# Antibody changes against a plant J domain-containing protein

The binder covers a mostly helical surface on a J domain-containing protein from Pentapetalae, where charged and polar side chains lie among aromatic and aliphatic ones. It is an antibody Fv, with its heavy and light chains each numbered sequentially. Nobody has measured binding here: all structures and outcomes come from computational prediction.

Target sequence: MTEEEDGPPNKELYALLHISPEASDEEIRKAYRQWAQIYHPDKYQAPHMKDIATENFQRICEAYEILCDENKRQIYDIYGMEGLTSGLELGPNLNKAQEIKEELERLKRRKEEEKPLHI

Starting binder: VH: EVQLLESGGGLVQPGGSLRLSCAASGFTVDDKRIAWVRQAPGKGLEWVSRIYRGVDITHYADSVKGRFTISRDNSKNTLYLQMNSLRAEDTAVYYCAGEVLLITASGDNPTHRAIVHWGQGTLVTVSS VL: DIQMTQSPSSLSASVGDRVTITCRASQSYRNNLAWYQQKPGKAPKLLIYKVSNLFTGVPSRFSGSGSGTEFSLTISGLQPDDFATYYCQQNNVDSMTFGQGTKVEIK

Computed backbone of the complex, before any changes:
Amino acid sequence: MTEEEDGPPNKELYALLHISPEASDEEIRKAYRQWAQIYHPDKYQAPHMKDIATENFQRICEAYEILCDENKRQIYDIYGMEGLTSGLELGPNLNKAQEIKEELERLKRRKEEEKPLHI
Amino acid sequence: EVQLLESGGGLVQPGGSLRLSCAASGFTVDDKRIAWVRQAPGKGLEWVSRIYRGVDITHYADSVKGRFTISRDNSKNTLYLQMNSLRAEDTAVYYCAGEVLLITASGDNPTHRAIVHWGQGTLVTVSS
Amino acid sequence: DIQMTQSPSSLSASVGDRVTITCRASQSYRNNLAWYQQKPGKAPKLLIYKVSNLFTGVPSRFSGSGSGTEFSLTISGLQPDDFATYYCQQNNVDSMTFGQGTKVEIK
């Protein structure tokens, strides 16, 4: 039992691309390009298969967008998707790793102060 | 600051061609998912085409498929829309639109790609 | 493609009014529903994303709600700056669909 880090496994996005969590930026880009071609919806004619390919194509695009952004990748590696969704609006106005880390620590402290008292 | 500047609109006869440009500053066009969205006079917004970041994968609305081609030139940091076999129905203001992946605190499916950056538009008129 | 139907197509209202615009989608897609505001001669701008999240700088009198195939935009205490046309939009992997728009006019 590991109690020192909270959060979900920080490997799912890398697993979608079939690469190591230690992958370089170039390896991530190459994997994205390969999987995007495989799941390209225009390659599938049957409606059910086209729907599956479309959903996987979206998942690949989202994985790449997180992993190719240095700041989002740092947050993901440390905190998983939960860190990226912890009440932050990550976009043009909050997108630097240090600012994201500071805001996550502030939100964690606020949540601890708001917890109801038990017993 | 991110800015998008469209150019290349004008008057053209049916069956003619135009190439629209979208010059980007404040970001690299290869690093964003970028779309063309158009608006006919007095009408609503209509998606035209999209190009994906880092790859030459593209999608088109059925109304323009086979006639329009979206592309980018990374050396000029510019997106293009080549419009061929133009019709009166293609008359519109054409916007270059930058999509951003927004992440929210919502539980299931916390991501949403929405258009955050819009150019000012360029007018294309297709008339005899 | 997802079909997006807004209602009403136009409405007249006074400053201070509460107005609600609805958007119905032909299918549900992850609640990836956005609202845009557009003033004449200007490009649209993002108001709300993921149904109910206000984009940076959008006044709190704007709110969004709904899920699945039915969504609403509400403006509580309409201001002069709010007279514009509003569009709902869903974005899926290979396409993007807007509602036909709702024009909010001064009464």

The starting design has no reliably modelled position on the target. Each variant is made from the best design so far and compared with it.

## Heavy Leu101 to Phe

Would heavy Leu101 to Phe help or hurt the predicted interaction? It helps, and the change is kept.

The antibody now settles into place, with this CDR-H3 ring against target Glu62, Glu65 and Ile66. A broad ring plausibly covers the isoleucine and the glutamates' carbon stems better than leucine can.

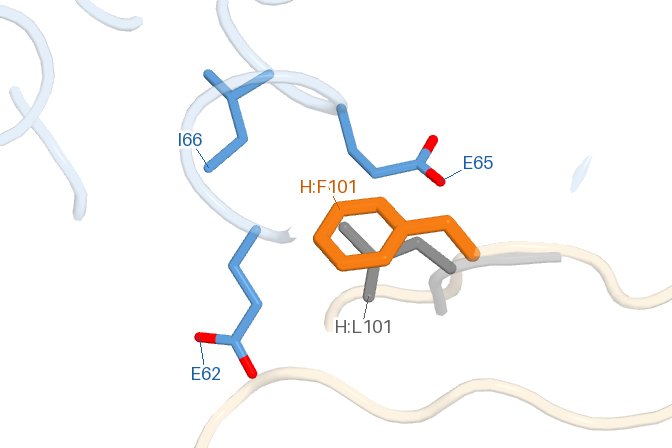
Heavy Leu101 to Phe beside target Glu62, Glu65 and Ile66, with the old side chain gray, the new one orange and target residues blue. Dashes in these pictures mark polar contacts in a single prediction; the text follows the consensus of the predictions, so the two can differ.

## Heavy Phe101 to Lys and light Tyr49 to Gln

Would you expect heavy Phe101 to Lys with light Tyr49 to Gln to loosen the binder's hold? Yes, the predicted hold loosens greatly, and both changes are dropped.

Phe101 lay against target Glu62, Glu65 and Ile66, while framework Tyr49 only grazed target Glu89. The variant cannot be placed reliably. Lysine might suit the glutamates, but it lacks the ring's flat surface. With two changes at once, neither can take the blame alone.

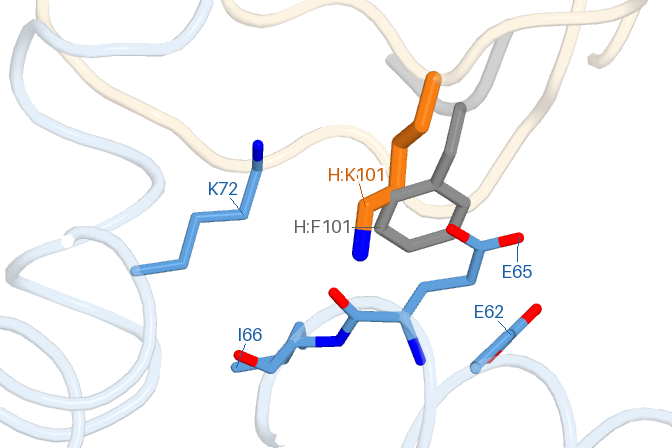
Heavy Phe101 to Lys, with the variant laid onto the earlier pose near target Glu62, Glu65, Ile66 and Lys72.

## Heavy Thr111 to Phe

In short, what is the expected effect of heavy Thr111 to Phe? It is expected to enhance binding greatly, and it carries forward.

This CDR-H3 threonine donated a hydrogen bond to target Glu62. Phenylalanine gives that up and rests against target Glu62, Ile66 and Met81. Burying this partly greasy patch seems worth more than the polar contact.

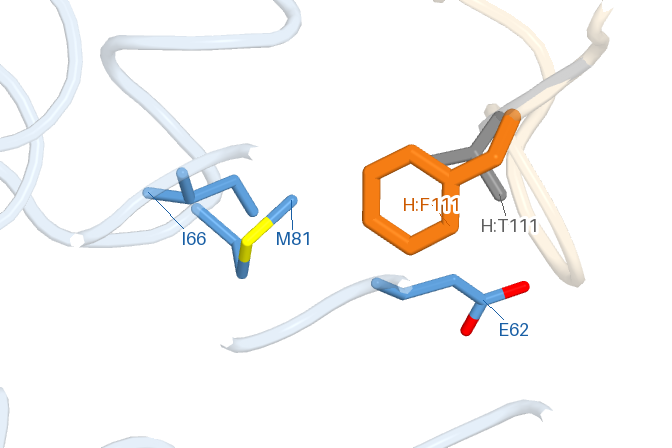
Heavy Thr111 to Phe with target Glu62, Ile66 and Met81.

## Heavy Pro110 to His

Is heavy Pro110 to His likely to strengthen binding? No, it is predicted to weaken it, so proline stays.

Both residues lean on target Thr85, so the contacts do not explain the loss. Proline's rigidity may help shape CDR-H3.

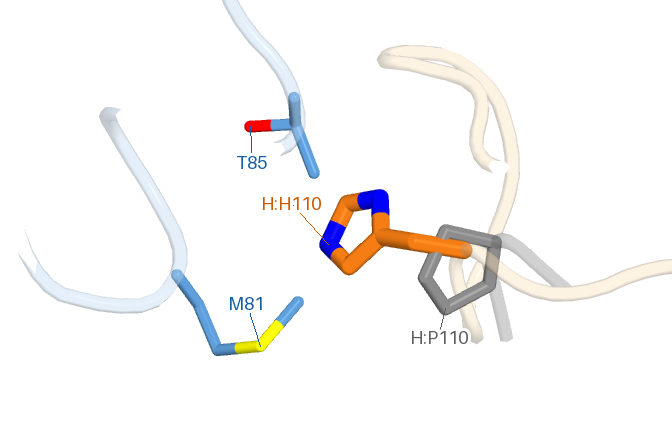
Heavy Pro110 to His near target Met81 and Thr85.

## Heavy Arg53 to Tyr

Does heavy Arg53 to Tyr help or hurt the modelled interaction? It helps, and this variant becomes the best design so far.

In CDR-H2, arginine made a backbone hydrogen bond to target Tyr32, lay against Tyr64 and Glu65, and formed a salt bridge with Glu65. Tyrosine keeps all but the salt bridge. It adds packing against target Tyr32 and hydrogen bonds to Glu65 and the Cys61 backbone, which may more than compensate. Heavy Asp31 also gains a salt bridge with target Arg29.

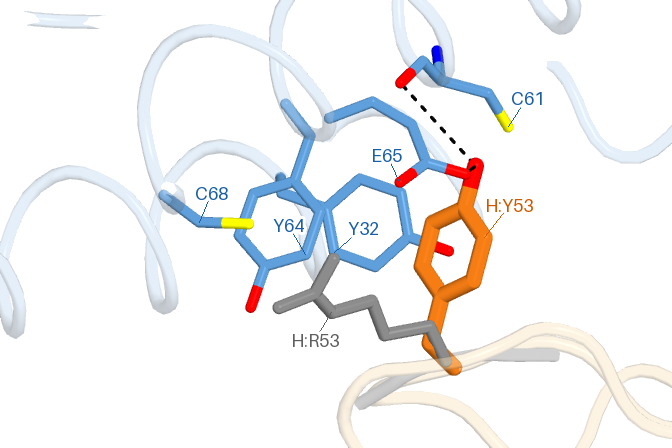
Heavy Arg53 to Tyr among target Tyr32, Cys61, Tyr64, Glu65 and Cys68.

## Heavy Asp31 to Ser and heavy Tyr53 to Phe

Should heavy Asp31 to Ser with heavy Tyr53 to Phe loosen the hold? Yes, by a large predicted margin, and neither is kept.

Serine in CDR-H1 loses the salt bridge to target Arg29, and phenylalanine lacks tyrosine's hydrogen-bonding hydroxyl. Neither keeps a steady contact, the antibody shifts, and light Tyr29 loses its hydrogen bond to target Gln58. These polar links may anchor the pose, though the two changes' effects cannot be separated.

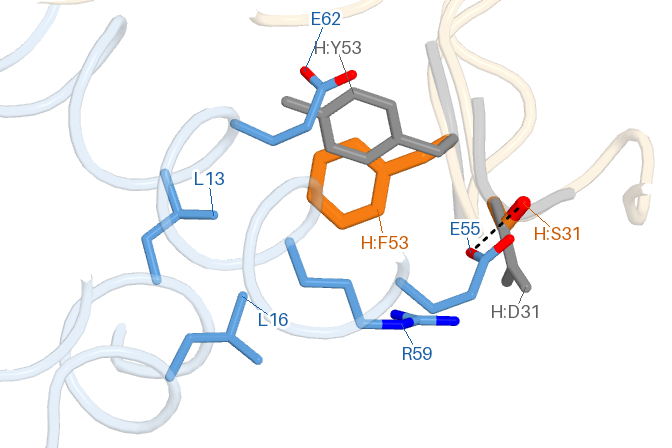
Heavy Tyr53 to Phe and Asp31 to Ser, with the old binder laid onto the new pose and target Leu13, Leu16, Glu55, Arg59 and Glu62 drawn.

## Heavy Arg33 to His

What should heavy Arg33 to His do to binding? It is expected to diminish it sharply, and the variant is set aside.

Neither side chain at this CDR-H1 position touches the target consistently, so the effect seems indirect. Heavy Asp31 loses target Arg29, and heavy Tyr53 no longer rests on target Tyr32. New contacts, heavy His59 with target His40 and light Arg30 with target Gln58, apparently cannot compensate.

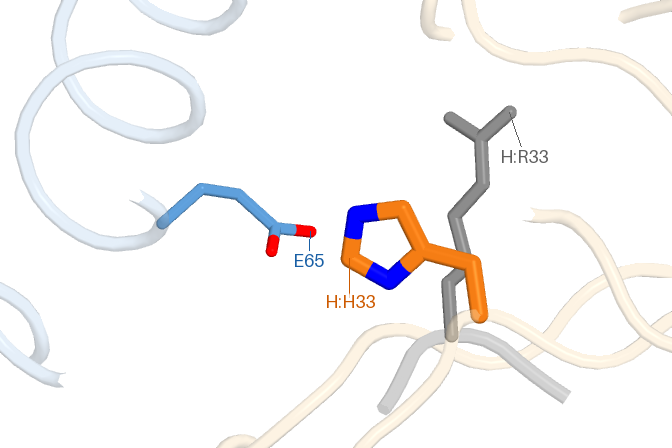
Heavy Arg33 to His with target Glu65.

## Heavy Thr104 to Ile and light Val93 to Pro

Are heavy Thr104 to Ile and light Val93 to Pro likely to strengthen binding? No, the prediction is roughly neutral, and both are left behind.

Heavy position 104 only brushes target Thr85 either way. In CDR-L3, proline keeps valine's contacts with target Thr54 and Gln58 but loses Phe57. Target Gln58 trades a hydrogen bond with light Tyr29 for one with heavy Tyr52, and heavy Arg113 stops lying against target Glu65. Gains and losses may cancel.

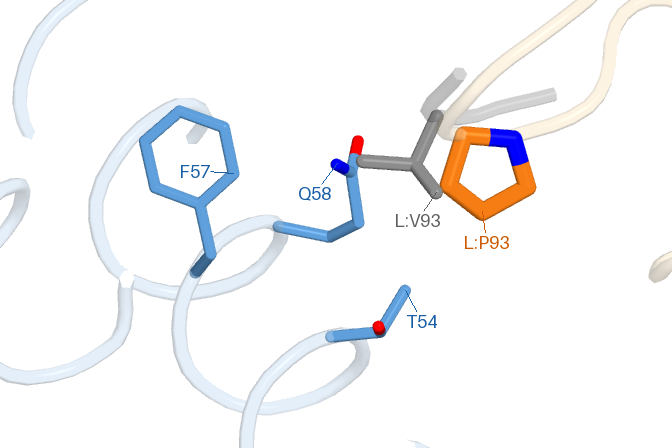
Light Val93 to Pro beside target Thr54, Phe57 and Gln58.

## Heavy Phe101 to Val

Would heavy Phe101 to Val help or hurt? It badly hurts the predicted interaction, so phenylalanine remains.

Of the ring's three target partners, valine reaches only Glu65. Despite some new contacts elsewhere, heavy Ile103 loses target Lys72 and heavy Pro110 loses target Thr85. A short side chain probably leaves CDR-H3 poorly seated.

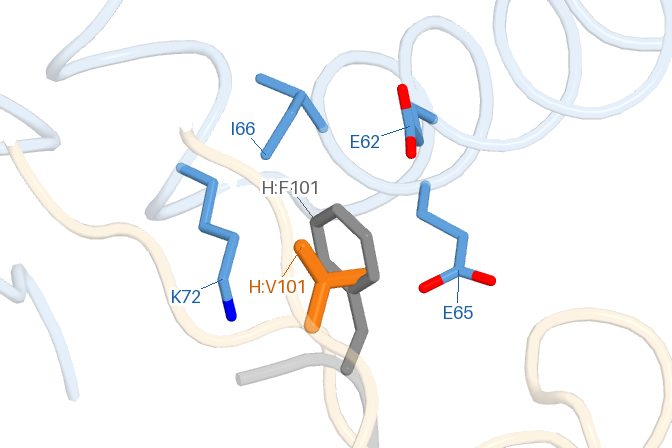
Heavy Phe101 to Val with target Glu62, Glu65, Ile66 and Lys72.

## Heavy Ala105 to Ser

Would you expect heavy Ala105 to Ser to loosen the hold? No, the computed hold is about the same, and alanine is retained.

Both small residues just skim target Thr85 from CDR-H3, and the added hydroxyl finds no steady partner on the target.

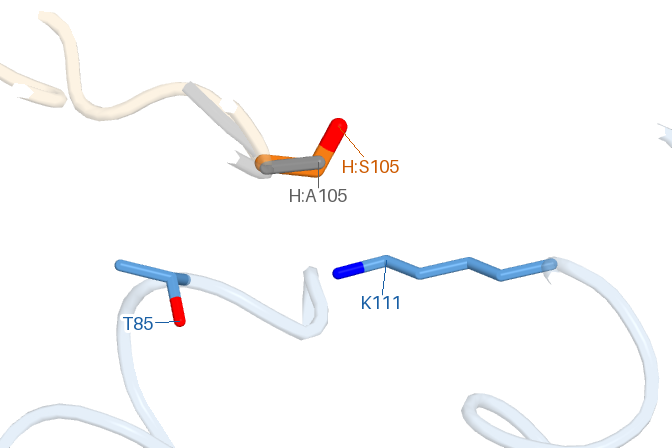
Heavy Ala105 to Ser near target Thr85 and Lys111.

## Heavy Ile103 to His

Briefly, how should heavy Ile103 to His affect binding? It is expected to diminish it greatly, and the change is dropped.

This CDR-H3 isoleucine nestles against target Lys72, Leu84 and Thr85. With histidine, the antibody has no dependable placement. A flat, polar ring probably fits poorly where a branched hydrocarbon sat.

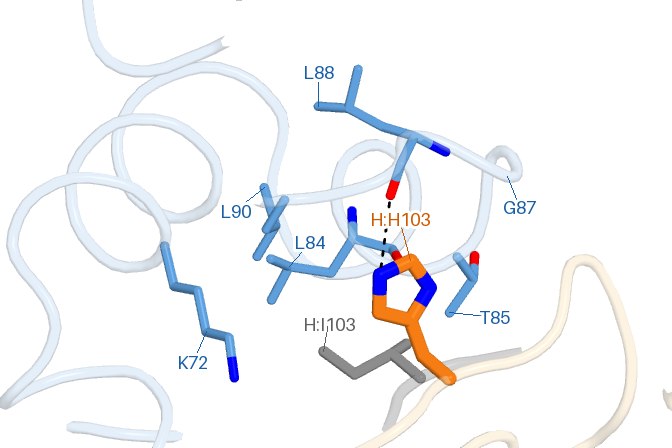
Heavy Ile103 to His among target Lys72, Leu84, Thr85, Gly87, Leu88 and Leu90.

## Heavy Ser106 to Gly

Is heavy Ser106 to Gly likely to strengthen binding? No, it is predicted to be about neutral, so serine stays.

Neither residue makes lasting contact from this part of CDR-H3. Heavy Asp30 gains a salt bridge with target Arg33, without evident benefit.

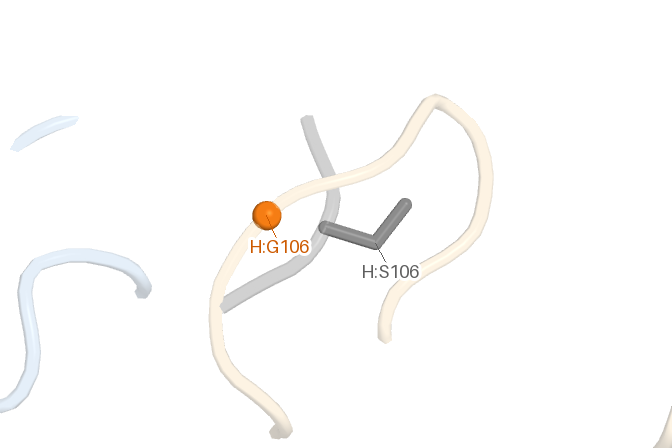
Heavy Ser106 to Gly, with no target residue close enough to draw.

## Heavy Arg33 to His and heavy Tyr53 to Arg

Do heavy Arg33 to His and heavy Tyr53 to Arg together help or hurt? They help the predicted interaction, and both carry forward.

Unlike the arginine it replaces, His33 lightly touches target Tyr32 and Cys61. Arg53 gives up tyrosine's extra packing and hydrogen bonds but restores the salt bridge with target Glu65. Heavy Ile57, heavy His59 and light Arg30 gain contacts with target Gln37, Pro41 and Gln58, respectively. Heavy Asp31 loses target Arg29, and heavy Tyr52 loses target Cys61.

His33 fared much worse alongside Tyr53, and Arg53 trailed tyrosine alongside Arg33. The positions therefore seem coupled, perhaps because Arg53 sits better without a second arginine nearby.

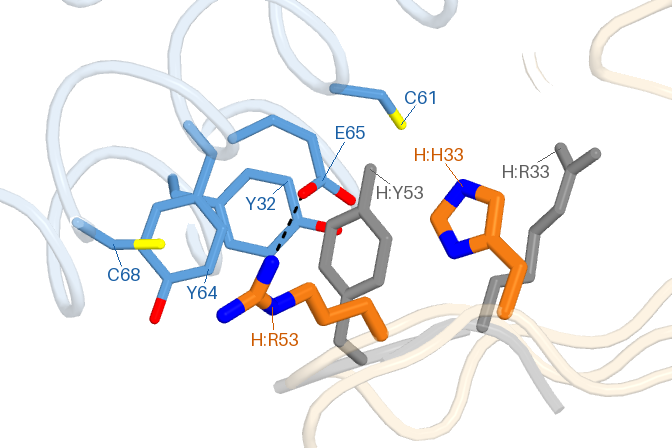
Heavy Tyr53 to Arg and Arg33 to His with target Tyr32, Cys61, Tyr64, Glu65 and Cys68.

## Heavy Asp108 to Gly

Would heavy Asp108 to Gly loosen the hold? No, the predicted hold is essentially unchanged, and aspartate remains.

This CDR-H3 position has no regular target partner with either residue. Heavy Asp30 loses a salt bridge to target Arg29, at little apparent cost.

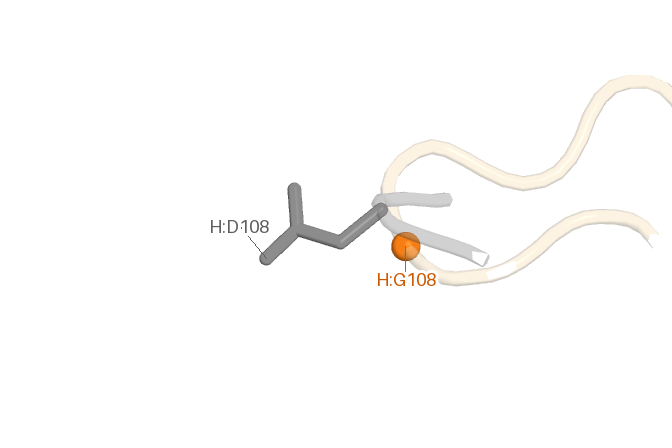
Heavy Asp108 to Gly, with no target residue near enough to show.

## What this target wants from a binder

The best design overall carries heavy His33, Phe101 and Phe111, with the original Arg53 restored. It is predicted to bind far better than the start, through a confidently modelled interface.

Final binder: VH: EVQLLESGGGLVQPGGSLRLSCAASGFTVDDKHIAWVRQAPGKGLEWVSRIYRGVDITHYADSVKGRFTISRDNSKNTLYLQMNSLRAEDTAVYYCAGEVFLITASGDNPFHRAIVHWGQGTLVTVSS VL: DIQMTQSPSSLSASVGDRVTITCRASQSYRNNLAWYQQKPGKAPKLLIYKVSNLFTGVPSRFSGSGSGTEFSLTISGLQPDDFATYYCQQNNVDSMTFGQGTKVEIK

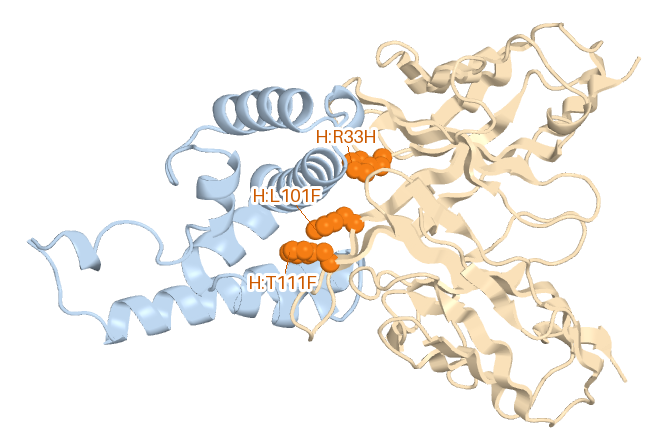
The final complex, with the target pale blue, the binder pale orange and side chains that differ from the start as orange spheres.

The predictions favor a hydrophobic CDR-H3: phenylalanines at heavy 101 and 111 covering target Glu62, Glu65, Ile66 and Met81, Ile103 against target Lys72, Leu84 and Thr85, and proline at heavy 110. At heavy 53 they favor a side chain that can bond to target Glu65, best as arginine paired with His33.

Around this core, heavy Val55 and Ile57 lie along the target helix spanning Tyr32 to Gln37, and light Tyr29 and Val93 meet target Gln58. Salt bridges join heavy Asp30 to target Arg29, heavy Arg113 to target Glu65, and light Arg30 to target Glu55 and Glu62, although light Arg30 also sits near the like charge of target Arg59.

The changes tried at heavy 105, 106 and 108 make little predicted difference. The predictions argue against shrinking heavy 101, placing histidine at heavy 103 or 110, and choosing heavy 33 and 53 independently.